Biochemist: What surface does this nanobody cover on its target, a glutaredoxin from Cytophagales?

Target: MRVHPSELYFYHSSAQSNDKQTKAYAKSLTKFVNEIDVINEPITATKWNEILGMLELRPKDLLNRSHPDYQNQIAGKDWDDEGWINILVKFPHLISSPIAIYKNKAVFCKTPTDILKLD

Starting binder: QVQLQESGGGLVQAGGSLRLSCAASGNLDNIIFTGWYRQAPGKERELVAGINRHGNTAYADSVKGRFTISRDNAKNTVYLQMNSLKPEDTAVYYCAVIERSPYNPNGVIEYWGQGTQVTVSS

Computed backbone of the complex, before any changes:
Amino acid sequence: MRVHPSELYFYHSSAQSNDKQTKAYAKSLTKFVNEIDVINEPITATKWNEILGMLELRPKDLLNRSHPDYQNQIAGKDWDDEGWINILVKFPHLISSPIAIYKNKAVFCKTPTDILKLD
Amino acid sequence: QVQLQESGGGLVQAGGSLRLSCAASGNLDNIIFTGWYRQAPGKERELVAGINRHGNTAYADSVKGRFTISRDNAKNTVYLQMNSLKPEDTAVYYCAVIERSPYNPNGVIEYWGQGTQVTVSS
């Protein structure tokens, strides 16, 4: 439960080059954009479960599956639910797009304009 | 469908002003955001200013304090007032509207204008 209803939480990977446009759109939603670089501020398994619950997505849906680390270490193996969460914890650089959380809604921003759905 | 008509571009001396207009027509019920974008030669298109359906605005850092976006709901027109223009503002300026997709609740549809040239001479 947030005490700051005007705050947007912007989770992104510093390995991802396209976040600039999405952040620009985020500023049309609120002045208070909290940027969290998932590389520099590791996200716990508990937090990942909360984020995925709000997104209504599977862990696999967040990942750049064409990346060599995915292909070499993740693809083609049977992972249980805990294993998939641990993959998000271990491989934050595979997060393919920003995640925005605002007013108890979350969006996975596959394109920069997707963040506008939080309106 | 949404149709967009841009106007107001041209040649102006550094320090001058221009006002761009973007008139929207068609089915406007699902528009959630209207923005002005620009693309200079050799650069990617970037958001310059935007206004959402609630009237909240956002600006690129390079134009804050110089450009103002506004909307006239009676005319379905969004304006970009560009003051204190610099040669670096030279670009093709595009209006775009973003609507919520009726076919994909996690998607949006983008409609783009044809673009209008803004040239700022030293």

Structural biologist: Mainly two helical stretches, around target Tyr25 and Leu116, plus the terminal Asp119. Nanobody numbering here is simply sequential. Every structure and outcome we discuss is a computed view of the interface, not a laboratory result.

Biochemist: Each step builds on the reference, the best design so far. Should Arg100Tyr with Val108His, in the binder's CDR3, bind worse?

Structural biologist: Yes, it is predicted to. Both original residues only graze the target near Lys117. The variant cannot be placed reliably, so contacts offer no explanation.

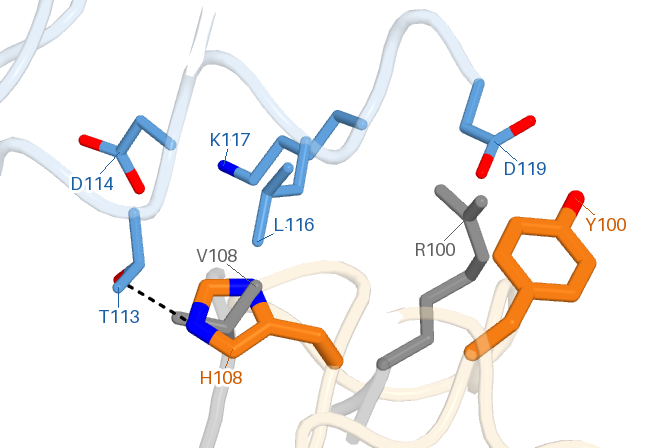
Val108His and Arg100Tyr near target Thr113 and Lys117, with old side chains gray, new ones orange and target residues blue. Throughout, dashed lines are the polar contacts of just the one model drawn; some don't hold up in repeat predictions, and the text doesn't count them.

Biochemist: Is Asn56Arg with Ala58Thr in CDR2, plus Asn106Glu in CDR3, better or worse?

Structural biologist: Better; predicted binding improves, making this the reference. Arg56 lies against target Ser28, Leu29 and Thr30, extending a faint contact. Thr58 keeps alanine's packing on target Lys27 and Ser28 and adds a hydrogen bond to the Ala24 backbone. Position 106 still bonds to target Lys117 through its own backbone. No mutation can take sole credit.

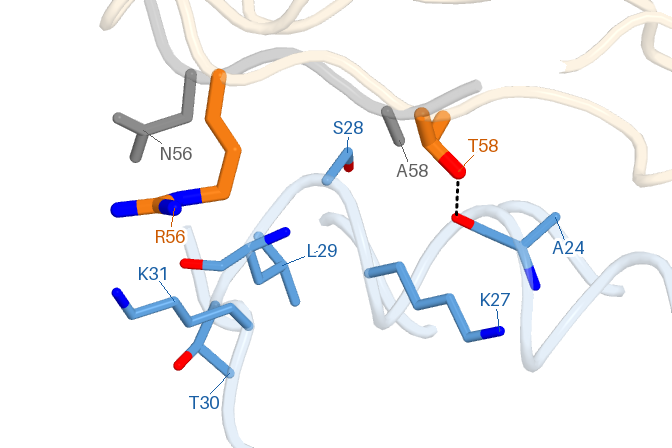
Asn56Arg and Ala58Thr beside target Ala24 and Lys27 to Lys31.

Biochemist: Is Arg56Asn with Gly107Glu an upgrade?

Structural biologist: Yes, a predicted upgrade, and the new reference. Asn56 gives up arginine's packing, which was apparently dispensable. Glu107, like glycine, only brushes target Lys117. The gain may lie elsewhere in CDR3: Arg100 now bonds to the target's Asp119 backbone, and Val108 rests on Thr113.

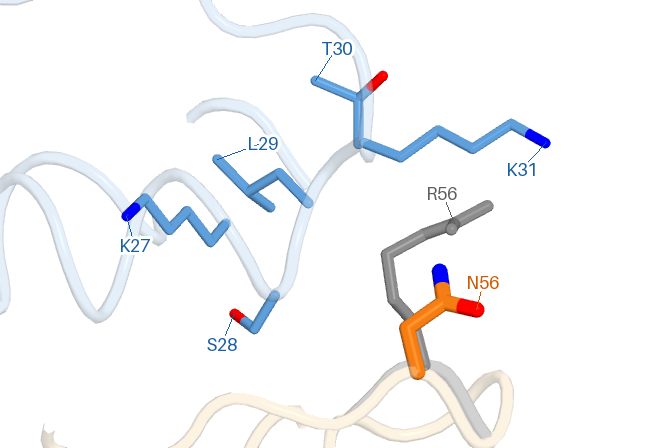
Arg56Asn near target Ser28, Leu29 and Thr30.

Biochemist: Does it bind better with Ile32Lys in CDR1, Thr58Trp and Glu106Arg?

Structural biologist: No, worse in the prediction. Lys32 trades packing on target Leu116 and Asp119 for a bond to the Asp119 backbone. Trp58 still packs but loses the Ala24 bond. Binder residues 106 and 100 both lose their bonds to target Lys117, and a new salt bridge to it from Glu107 apparently cannot compensate.

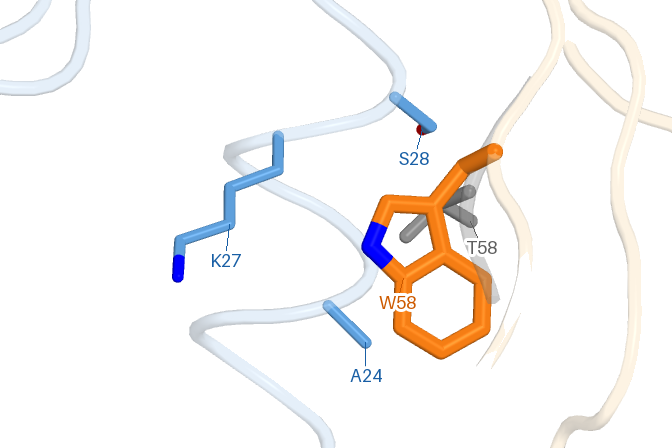
Thr58Trp beside target Ala24, Lys27 and Ser28.

Biochemist: Do Ile32Lys, Thr58His and CDR3's Glu110Thr make the binder less effective?

Structural biologist: Yes, far less effective, as modelled. They replace residues that contact target Leu116, Ala24 and Thr113, respectively. No trustworthy arrangement emerges, so I cannot apportion blame.

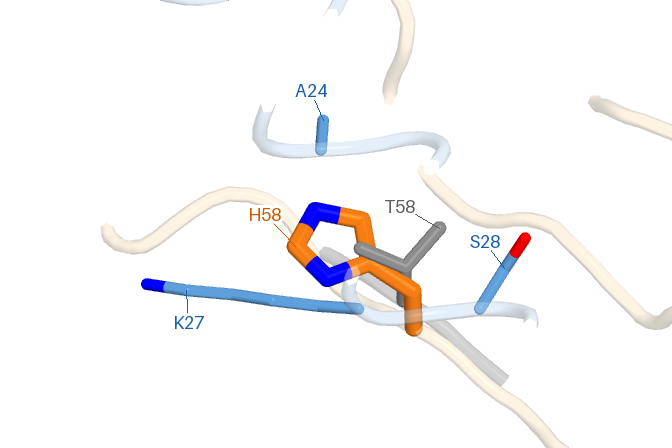
Thr58His by target Ala24, Lys27 and Ser28.

Biochemist: Would CDR2's His54Lys with Arg100Glu keep, gain or lose binding?

Structural biologist: It is expected to lose a great deal. His54 only skims target Asp119, whereas Lys54 sits near the like-charged target Lys103. Glu100 forfeits arginine's bonds to the target backbone at Lys117 and Asp119. A shorter, acidic side chain plausibly suits that carboxylate-bearing chain end poorly.

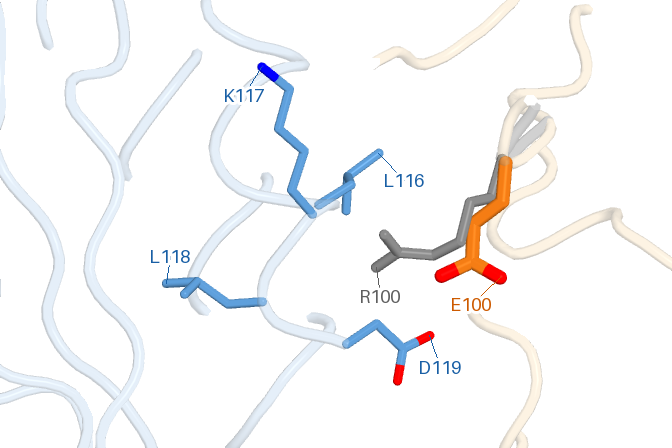
Arg100Glu near target Leu116 to Asp119.

Biochemist: Should Glu107Leu with Val108Leu bind worse than the reference?

Structural biologist: No, it should bind better, and it becomes the reference. Leu107 makes no lasting contact, but glutamate made little. Leu108 extends valine's packing from target Thr113 to Lys117, perhaps by reaching the lysine's hydrocarbon stem. The pair comes out ahead even though binder Glu110 loses its bond to Thr113.

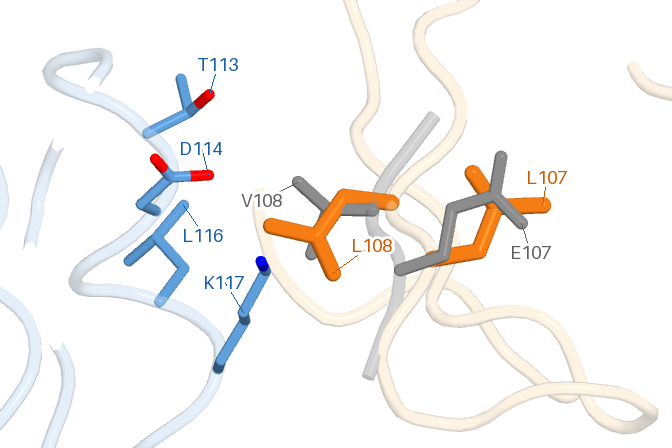
Val108Leu and Glu107Leu near target Thr113 and Lys117.

Biochemist: Better or worse with Arg53Ser and Thr58Val, both in CDR2?

Structural biologist: Worse; predicted binding drops. Ser53 cannot reproduce arginine's salt bridge to target Asp119. Valine has threonine's shape without the hydroxyl, and its contacts with target Ala24 disappear. Either loss could matter.

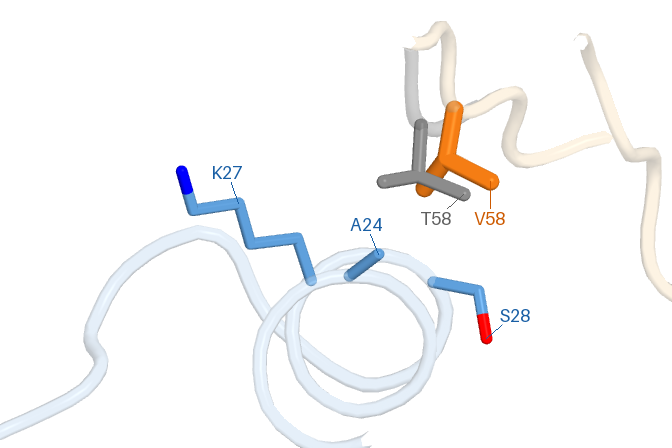
Thr58Val next to target Ala24, Lys27 and Ser28.

Biochemist: Is Ile32Asn with Phe33Leu, in CDR1, an upgrade?

Structural biologist: No, a predicted downgrade. Asn32 exchanges packing for a bond to the target's Leu116 backbone. Phe33 spans target Tyr25, Ser28 and Leu116, while leucine misses Ser28. Reduced nonpolar coverage may outweigh the new polar contacts.

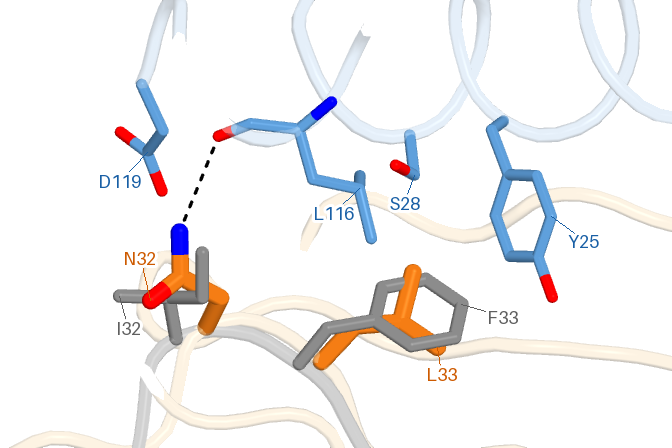
Phe33Leu and Ile32Asn facing target Tyr25, Ser28, Leu116 and Asp119.

Biochemist: Does it bind better with Phe33Met and CDR2's Asn52Leu?

Structural biologist: No, the prediction is far worse. Met33 also misses target Ser28. Leu52 still touches that serine, but its side chain cannot make asparagine's hydrogen bond to the backbone. Binder Ile32 and Arg53 lose packing on target Asp119 too, suggesting a wider disturbance.

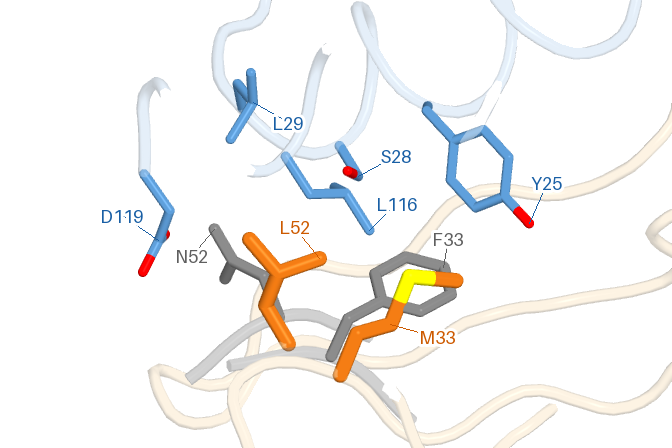
Phe33Met and Asn52Leu around target Tyr25, Ser28 and Leu116.

Biochemist: Do Asn52Ser, Thr58Asn and Glu106Tyr make it less effective?

Structural biologist: Yes, less effective in the model. Ser52 preserves the bond to target Ser28. But Asn58 loses the Ala24 bond and Ser28 packing, so polarity alone seems insufficient there. Tyr106 loses its bond to target Lys117, and framework Leu47 its bond to target Gln21.

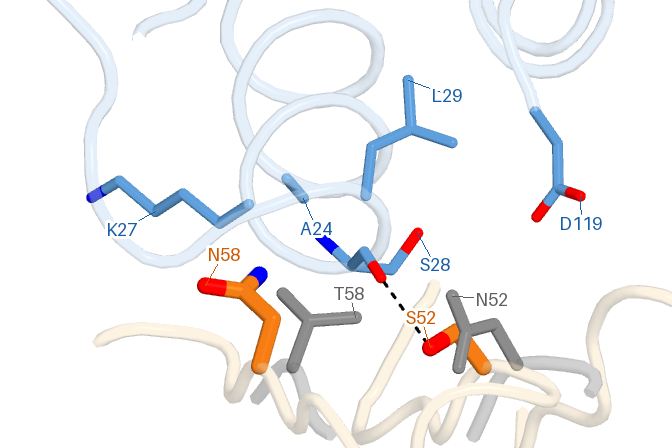
Thr58Asn and Asn52Ser near target Ala24, Lys27 and Ser28.

Biochemist: Would Phe33Leu with Glu106Ile keep, gain or lose binding?

Structural biologist: It is predicted to lose binding. Ile106 retains the backbone bond to target Lys117, while Leu33 again misses target Ser28, and binder Asn52 stops packing there. That points toward the missing ring, though removing glutamate's charge could contribute.

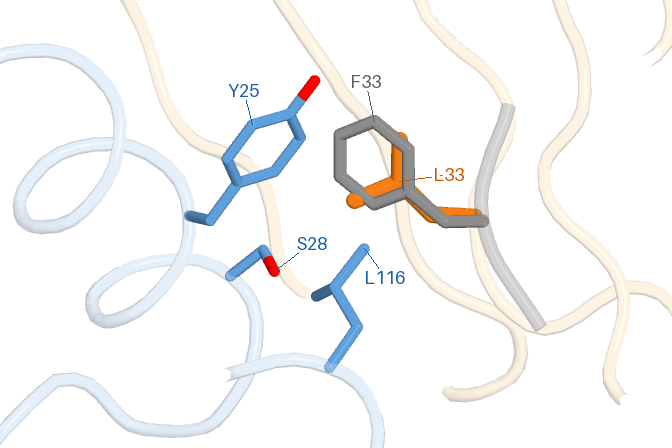
Phe33Leu facing target Tyr25, Ser28 and Leu116.

Biochemist: Should Phe33Tyr with Arg53His bind worse?

Structural biologist: Yes, far worse by prediction. Tyr33 keeps all of phenylalanine's partners, and His53 hydrogen-bonds to target Asp119. However, the salt bridge goes, as does binder Thr58's bond to target Ala24. Those losses may count, but the contacts do not fully explain so large a drop.

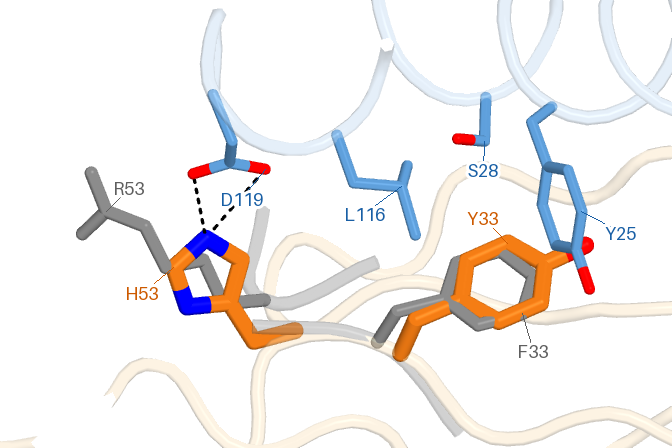
Phe33Tyr and Arg53His near target Tyr25, Ser28, Leu116 and Asp119.

Biochemist: Better or worse with Ile32His and CDR2's Thr57Trp?

Structural biologist: Worse, the model says. His32 only grazes target Leu116 and Asp119, where isoleucine packs. Trp57 swaps faint contact with target Lys27 and Ser28 for packing on Lys31, which apparently does not make up the difference.

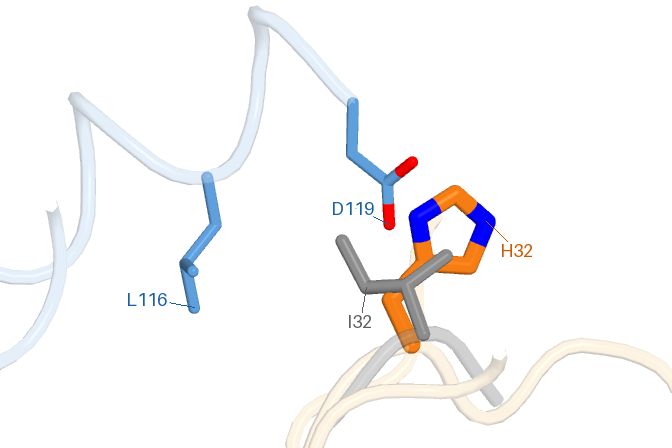
Ile32His beside target Leu116 and Asp119.

Biochemist: Is Arg53Thr with Thr58Asp an upgrade?

Structural biologist: No, a large predicted downgrade. It replaces both the arginine paired with target Asp119 and the threonine bonded to target Ala24. The modelled complex is too uncertain to show what the replacements do.

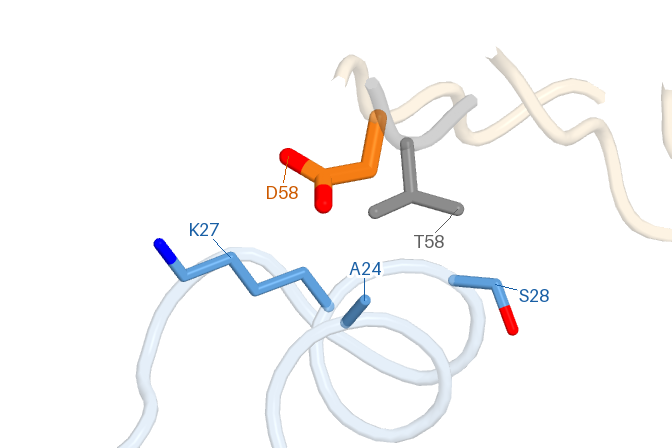
Thr58Asp near target Ala24, Lys27 and Ser28.

Biochemist: Which design is best overall?

Structural biologist: The one carrying Ala58Thr, Asn106Glu, Gly107Leu and Val108Leu. It is predicted to bind far better than the start, with a confidently modelled interface.

Final binder: QVQLQESGGGLVQAGGSLRLSCAASGNLDNIIFTGWYRQAPGKERELVAGINRHGNTTYADSVKGRFTISRDNAKNTVYLQMNSLKPEDTAVYYCAVIERSPYNPELLIEYWGQGTQVTVSS

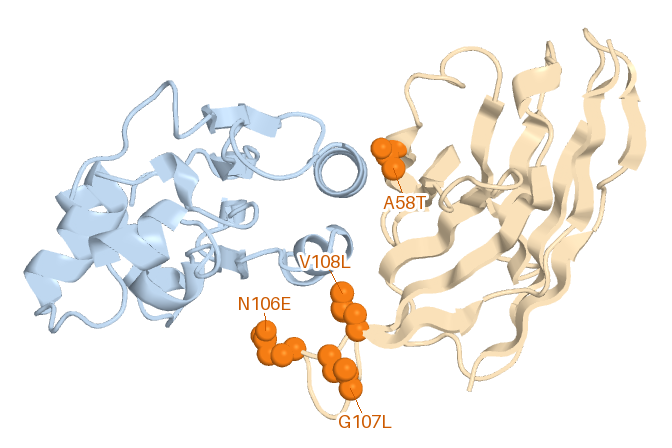
The whole final complex, with the target pale blue, the binder pale orange and side chains that differ from the start as orange spheres.

Biochemist: What does this target want from a binder?

Structural biologist: Mutations always come in groups here, so single-position preferences are inferences. The predictions favor a nonpolar center: binder Phe33 spanning target Tyr25, Ser28 and Leu116, with Ile32 and Ile98 also on Leu116. Framework Tyr37 and Leu47, never varied, cover Tyr25.

Around that, they favor compact hydrogen-bonding side chains, Asn52 and Thr58, for the target backbone at Ser28 and Ala24. At the target's chain end, they favor Arg53 pairing with Asp119, Arg100 bonding to the backbone, Glu106 holding Lys117 through its own backbone, and Leu108 lying across Thr113 and Lys117.

They argue against polar residues at binder position 32, replacing Phe33 or Thr58, and giving up either arginine.